Side-chain substitutions in a minibinder for Nosema U2AF

The target is the splicing factor U2AF 26 kDa subunit from Nosema, possibly a single domain of it.

Target sequence: MNKPLCTFFSKTNSCKHGDDCIKTHKLLENSPCLVLKNLYFYPQNDTKNSLSDFEIQLHSEFFFEDIFTTLSLDYGEIKNLIIAQNSCKHILGNVYVQFESKSSAESAFLGLSTRTYFYSEIKVEKGAMFNISEGVCEDFLRRSCTKGGDCSYVHPIRISKKLIDELYLSQKYFLKRKII

Starting minibinder: MYNPIAASLRGEEAMEDMAMRRGREMENLEELEKLIKFLRKQGFSEEFLEDLRREISEEIRRRQ

Folding the sequences together gives this model.
Amino acid sequence: MNKPLCTFFSKTNSCKHGDDCIKTHKLLENSPCLVLKNLYFYPQNDTKNSLSDFEIQLHSEFFFEDIFTTLSLDYGEIKNLIIAQNSCKHILGNVYVQFESKSSAESAFLGLSTRTYFYSEIKVEKGAMFNISEGVCEDFLRRSCTKGGDCSYVHPIRISKKLIDELYLSQKYFLKRKII
Amino acid sequence: MYNPIAASLRGEEAMEDMAMRRGREMENLEELEKLIKFLRKQGFSEEFLEDLRREISEEIRRRQ
């Protein structure tokens, strides 16, 4: 009898039971998605945080732009990028990226495995999902999730629409110049 | 000690370019000083911060 797939792991690359889970944790060989485990230190999760809400937003957007630009320029076109604000240990700091192509994800997996962030090795995993939006908590998006940071689905850090649009537009122009 | 400048995947120059672009989004000197206060906490050099203040202050004055 095959054990059933773990729904949380298949959507978020994460499970509160970790290696003790009685369900199957399966990564996809050819997913266009990657997960950078525990990469971003969201200041709101720091008990010693002295940053204001304004400063936390700037902090997150600087990181978002840095990681978006790096992944896009070095590995290929990004379809979606999500940073978890959850405080639970198994999701804490996770960065989810979905490339337009599987080959870009493979290149990024190999390339990121040899890189560091803030003097620590980047812990990159192949995605267990084909669409990173599947791991997002819908209740959080509607501002109705009552589980807070312990939620087992991803609570995305909110990034301004202006920055999102600018980054994807810049990516579009960069890709056109590369082809031409 | 966390230092976003040192942490950047693209490096210090890229972080400074991002900071300058954010400075150009500031509508007034009060917002600019809030940005500068934040950038100082994140480890940007005083030399860069003075360049940022000077350049953006001039841009803000031209808009008014």

All structures and binding changes described here are computational predictions, not experimental observations.

1. Q: Binder Met18, in helix 1, rests against target Phe62, Glu65 and Asp66, while Leu35, in helix 2, grazes target Phe54 and Leu58. What do M18K and L35E do to the starting design, the initial baseline?

A: The candidate is far inferior by the score, and the model cannot place it reliably. Putting charges beside hydrophobic target residues is a plausible cause.

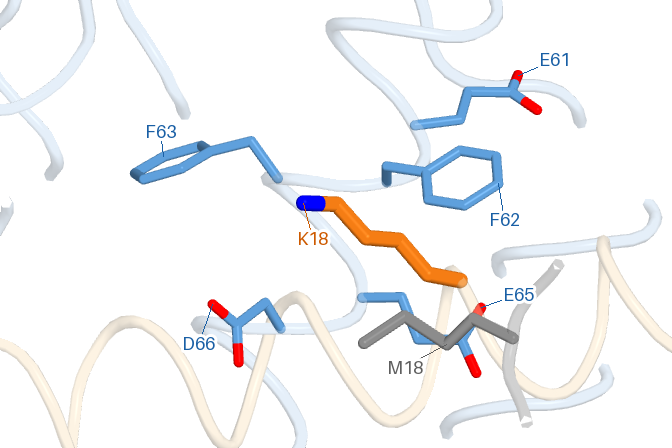
M18K overlaid on the baseline pose near target Phe62, Glu65 and Asp66, with the old side chain gray, the new one orange and target residues blue. Throughout, dashed lines are the polar contacts of just the one model drawn; the text follows the consensus of the predictions, so the two can differ.

2. Q: Binder loop residue Leu9 contacts target Thr70 and Tyr117, and its backbone hydrogen-bonds to Asp66. Binder Phe38, in helix 2, covers target Glu55, Leu58, His59 and Phe62. How do L9Y and F38N fare?

A: The modelled interaction gets much weaker, with no dependable binding arrangement. Small, polar asparagine probably cannot replace the ring's broad coverage, though the tyrosine may also contribute.

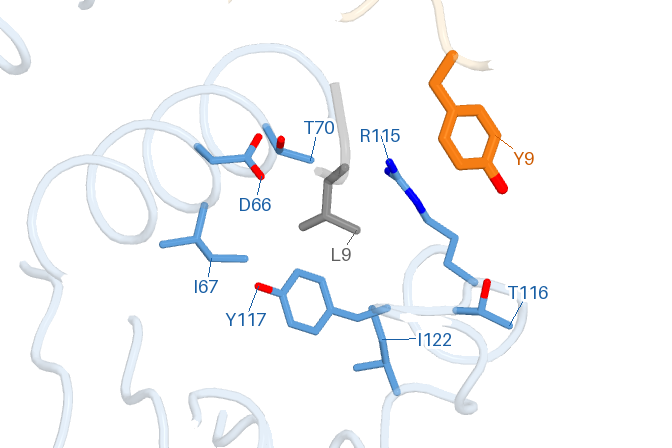
L9Y overlaid on the baseline pose near target Asp66, Thr70 and Tyr117.

3. Q: Binder Met18 and its neighbor Ala19 both touch target Phe62. What follows from M18R and A19P?

A: The pair is computed to be highly unfavorable, and the pose is uncertain. Proline lacks the backbone NH needed within a helix and may distort helix 1, while arginine again brings charge beside Phe62.

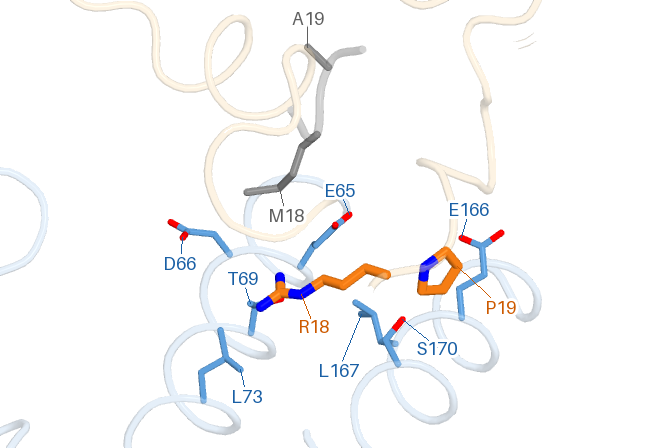
M18R and A19P overlaid on the baseline pose near target Glu65, Asp66 and Thr69.

4. Q: Binder loop residue Ala7 meets target Tyr117 and Phe118. Binder Arg22, in helix 1, lies against target Phe62 and forms salt bridges with Glu61 and Glu65. What about A7S with R22E?

A: This candidate is far inferior by the score and has no trustworthy pose. Reversing the charge likely turns attraction to the target glutamates into repulsion.

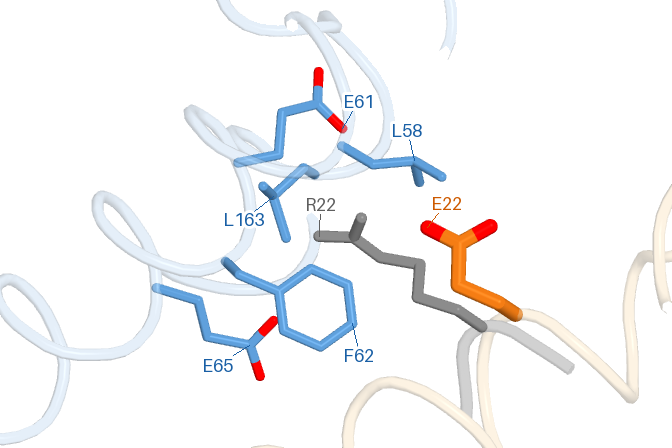
R22E overlaid on the baseline pose near target Glu61, Phe62 and Glu65.

5. Q: Binder Arg22 pairs with those glutamates, and Leu39, in helix 2, contacts target Phe62. How does R22T with L39I compare?

A: The modelled interaction weakens sharply, leaving the binder's placement unresolved. Threonine is short and uncharged, so it cannot form the salt bridges. Both new residues also branch at the beta carbon, which may strain the helices.

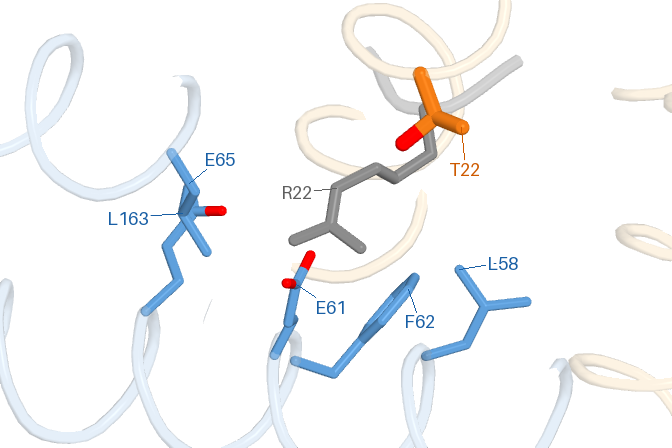
R22T overlaid on the baseline pose near target Leu58, Glu61 and Glu65.

6. Q: Binder loop residue Arg10 pairs with target Asp74, touches Thr70, sits near the similarly charged Arg115 and hydrogen-bonds to Asp66 through its backbone. Binder Arg21, in helix 1, pairs with target Glu65. What do R10T and R21Y yield?

A: They are computed to be very unfavorable, and no reliable complex emerges. Giving up both positive charges against an acidic surface may be too costly.

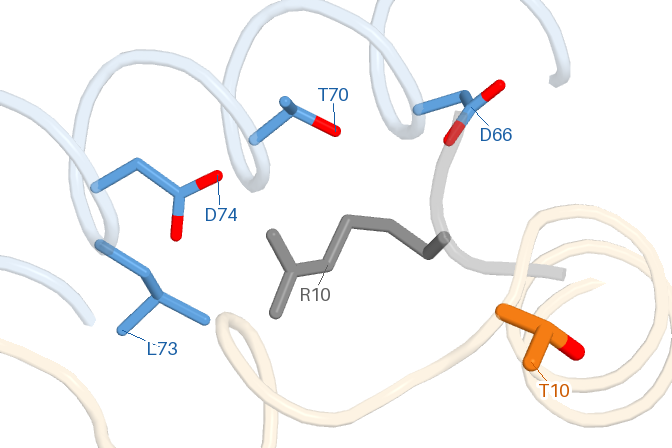
R10T overlaid on the baseline pose near target Asp66, Thr70 and Asp74.

7. Q: Binder Ala7 sits by target Tyr117 and Phe118, and binder Ala19 by target Phe62. What is the effect of A7V and A19S?

A: By the score, the candidate is greatly inferior, again without a credible pose. Serine may suit Phe62 and the helix less well than alanine, but the original contacts do not explain so large a drop.

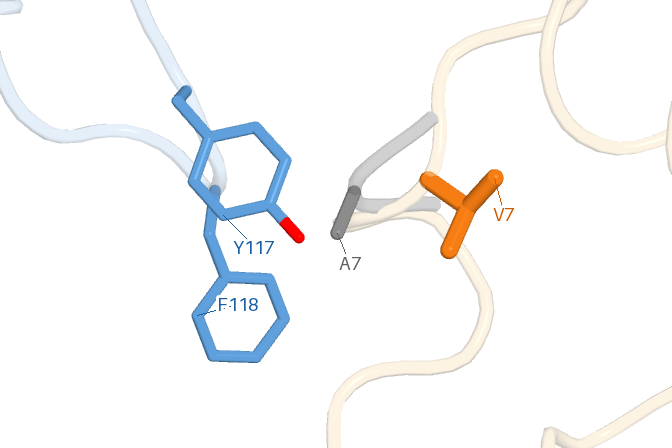
A7V overlaid on the baseline pose near target Tyr117 and Phe118.

8. Q: In binder helix 2, Leu39 meets target Phe62, and Gln42 lightly brushes target Leu51 and His59. How do L39Y and Q42H perform?

A: The modelled interaction gets weaker, so the starting design remains the baseline. Binder Tyr39 still meets Phe62, and His42 only skims Leu51. Elsewhere, binder Tyr2 gains target Tyr117 and binder Leu35 settles against target Leu58. These contacts offer no clear reason for the decline.

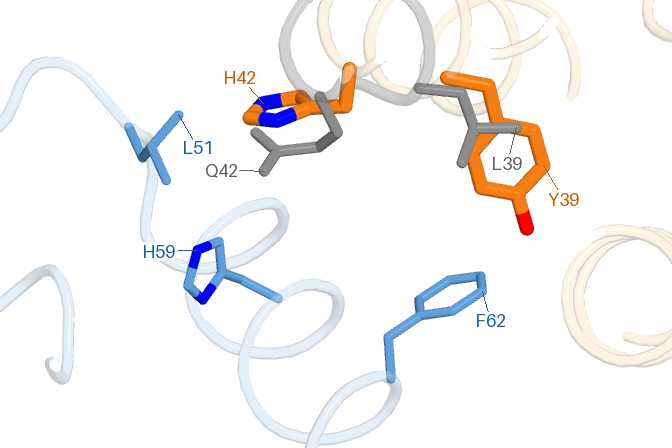
L39Y and Q42H with target Leu51, His59 and Phe62.

9. Q: Binder Ala7 contacts target Tyr117 and Phe118, while Gln42 only approaches target Leu51 and His59. What happens with A7Y and Q42M?

A: The candidate is superior by the score and becomes the baseline. Binder Met42 lies against His59, and binder Leu9 gains target Ile67, although Tyr7 merely grazes Tyr117. Flexible, nonpolar methionine may fit the histidine ring better than glutamine does, but neither substitution is tested alone.

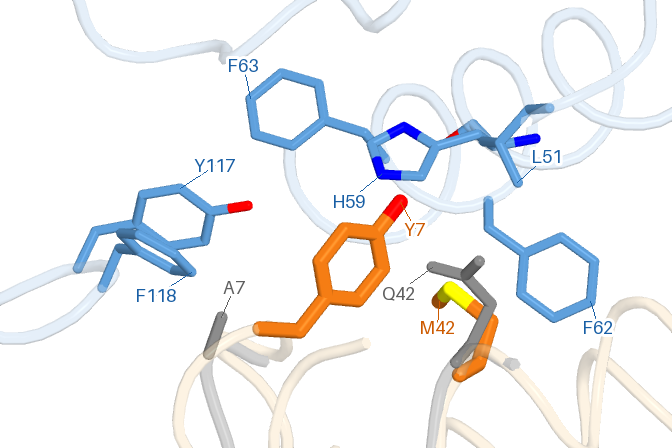
A7Y and Q42M with target His59, Tyr117 and Phe118.

10. Q: Binder Glu25, in helix 1, touches target Lys162 near the similarly charged Glu166. Binder Phe38 now covers target Glu55, Leu58 and His59. What comes of E25R and F38H?

A: The pair is computed to be strongly unfavorable and is dropped. Binder Arg25 forms a salt bridge with Glu166 but brings positive charge beside Lys162. Binder His38 hydrogen-bonds to Glu55 and loses Leu58 and His59. Although binder Met42 gains target Leu58 and Phe62, the new bonds probably fail to repay the ring's lost packing.

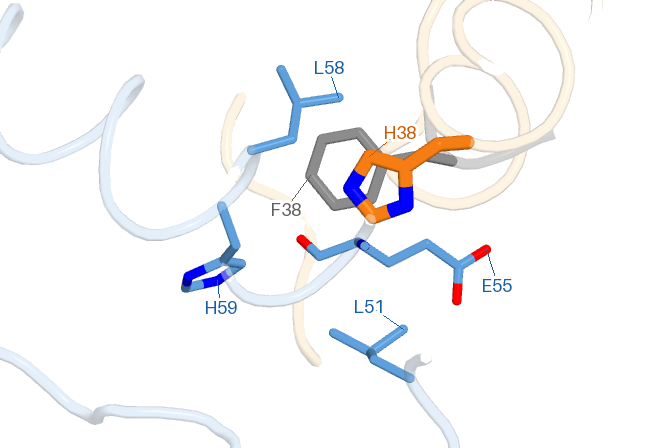
F38H with target Glu55, Leu58 and His59.

11. Q: Binder loop residue Tyr2 contacts target Phe118, and Ala19 contacts target Phe62. How do Y2L and A19I compare with the baseline?

A: The modelled interaction is about unchanged, and the baseline stays. Both new residues keep those partners. Binder Pro4 and Ile5 gain target Tyr117 and His59, respectively, while binder Arg10 loses its backbone bond to Asp66 and Leu39 leaves Phe62. The gains and losses may cancel.

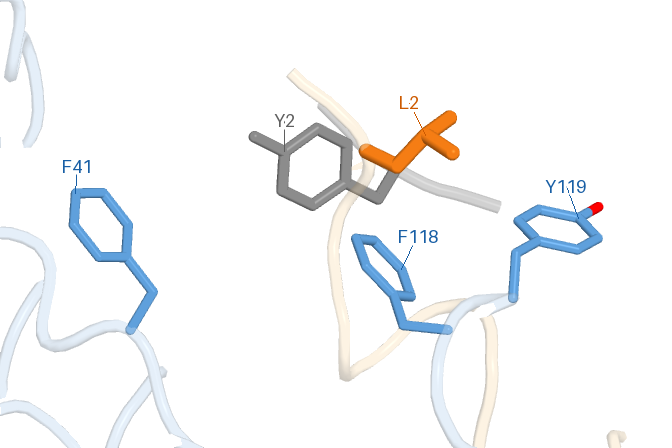
Y2L with target Phe41, Phe118 and Tyr119.

12. Q: Binder Leu35 skims target Phe54 and Leu58, and Phe38 spans target Glu55, Leu58 and His59. What do L35F and F38I bring?

A: The candidate is inferior by the score and is set aside. Binder Phe35 presses against Leu58, while Ile38 keeps Glu55 and Leu58 but trades His59 for Phe54. New contacts from binder Tyr2 and Pro4 do not rescue it. Position 38 may need phenylalanine's flat ring as well as its hydrophobicity.

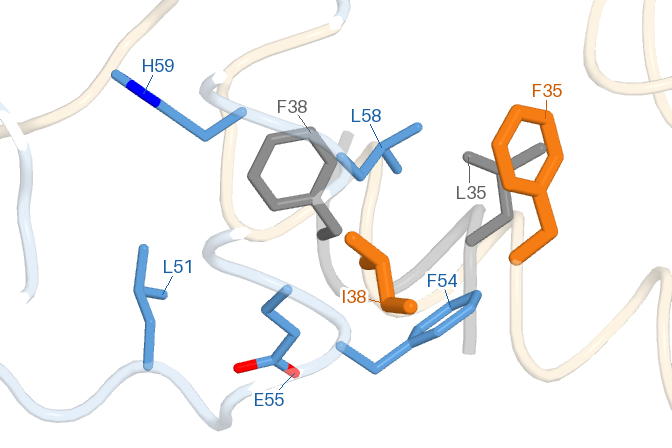
F38I and L35F with target Phe54, Glu55, Leu58 and His59.

13. Q: Binder Leu35 has only glancing contact with the target, and Leu39 rests on target Phe62. How does L35F fare alongside L39I?

A: The modelled interaction becomes much weaker, and the baseline holds. Binder Phe35 again meets target Leu58, and Ile39 keeps Phe62, but binder Lys41 loses its packing against target Glu55. Alongside L35F, L39I therefore costs more than F38I. Altered packing of helix 2 is possible, though the contacts explain little.

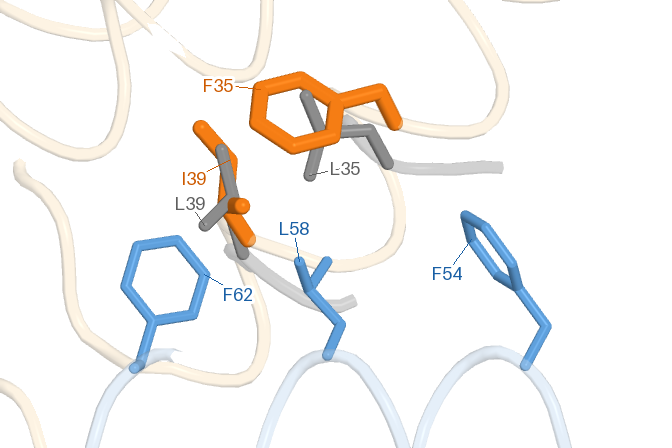
L35F and L39I with target Phe54, Leu58 and Phe62.

14. Q: Binder Leu9 contacts target Ile67, Thr70 and Tyr117, with a backbone bond to Asp66. Binder Arg22 touches target Leu58 and Phe62 and pairs with Glu61. What results from L9F and R22K?

A: The pair is computed to be favorable, and both substitutions enter the baseline. Binder Phe9 keeps leucine's contacts and adds packing against Asp66 and target Ile122. Lys22 leaves Phe62 but retains Leu58 and the Glu61 salt bridge. The ring likely fills a largely hydrophobic site more fully, while lysine preserves the charge that glutamate and threonine did not.

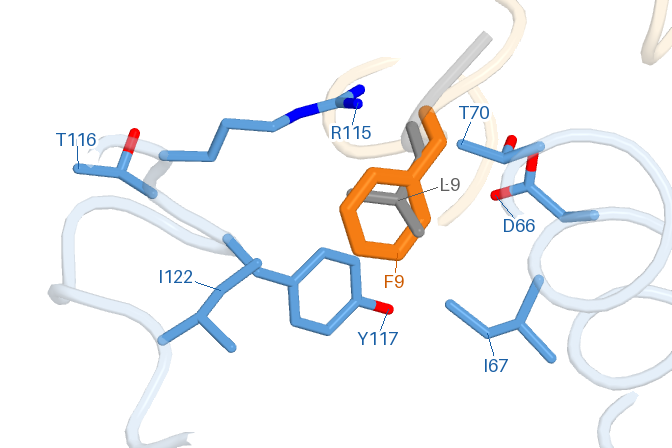
L9F with target Asp66, Ile67, Thr70, Tyr117 and Ile122.

15. Q: Binder Arg10 now touches target Thr69 and Thr70, with a backbone bond to Asp66. Binder Met18 contacts target Phe62, Glu65 and Asp66. What do R10M and M18F do?

A: The modelled interaction gets stronger, making this candidate the baseline. Binder Met10 keeps the backbone bond and lies against Asp66 and Thr69. Phe18 retains Phe62 and Glu65, leaves Asp66 and reaches target Glu61 and Leu163. The binder's N-terminal contacts also shift. Arg10 has no salt bridge in the preceding baseline, so its charge may be expendable, and a ring at 18 plausibly extends hydrophobic coverage.

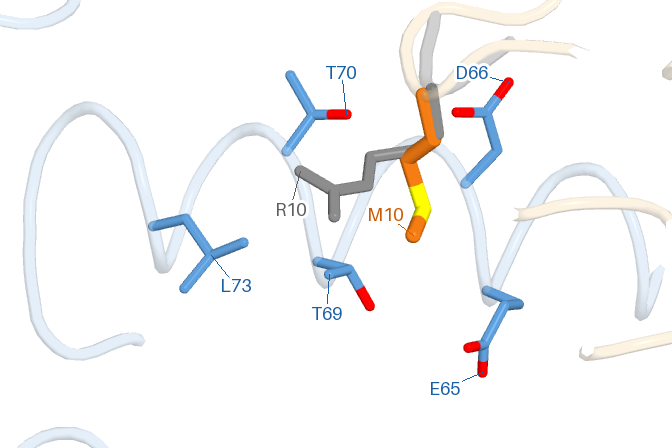
R10M with target Asp66, Thr69 and Thr70.

16. Q: Binder Met1 contacts target Pro43, Asp46 and His59, while Glu31, in helix 2, grazes target Phe54. What is the outcome of M1L and E31F?

A: The candidate is roughly level by the score and is not adopted. Binder Leu1 exchanges methionine's partners for target Phe41, and Phe31 rests against Phe54. Added packing at one site may offset losses at the other.

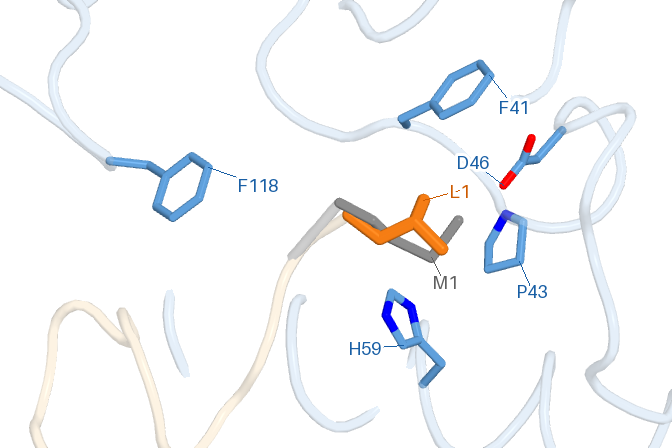
M1L with target Phe41, Pro43, Asp46 and His59.

The best design overall is candidate 15, carrying A7Y, L9F, R10M, M18F, R22K and Q42M. It is far superior to the start by the score, and its interface is predicted with confidence.

Final sequence: MYNPIAYSFMGEEAMEDFAMRKGREMENLEELEKLIKFLRKMGFSEEFLEDLRREISEEIRRRQ

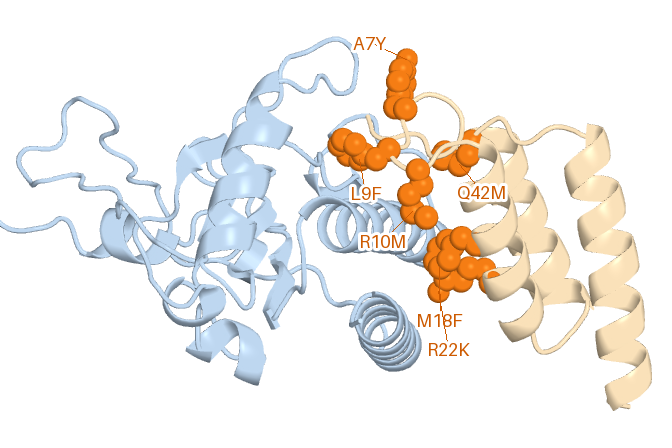
The final complex, with the target pale blue, the binder pale orange and side chains that differ from the start as orange spheres.

The substitutions all come in pairs, so individual preferences remain inferences. The predictions favor hydrophobic coverage of the target helix bearing Leu58, His59 and Phe62, supplied by binder Phe18, Phe38, Leu39 and Met42, with Tyr2 also lying against His59 and Phe62. They favor phenylalanine at binder position 9, among target Ile67, Tyr117 and Ile122, and backbone hydrogen bonds from positions 9 and 10 to target Asp66. Methionine suits position 10, and positive side chains at 21 and 22 complement target Glu65, Glu166 and Glu61. Binder positions 1, 2 and 31 appear to tolerate other hydrophobic residues, as does 19 with isoleucine.

The predictions argue against charge at binder position 18, loss of positive charge at 22, proline within helix 1, and replacing Phe38 or Leu39. Bulk alone is no guide, since both candidates with Phe35 are computed to be unfavorable.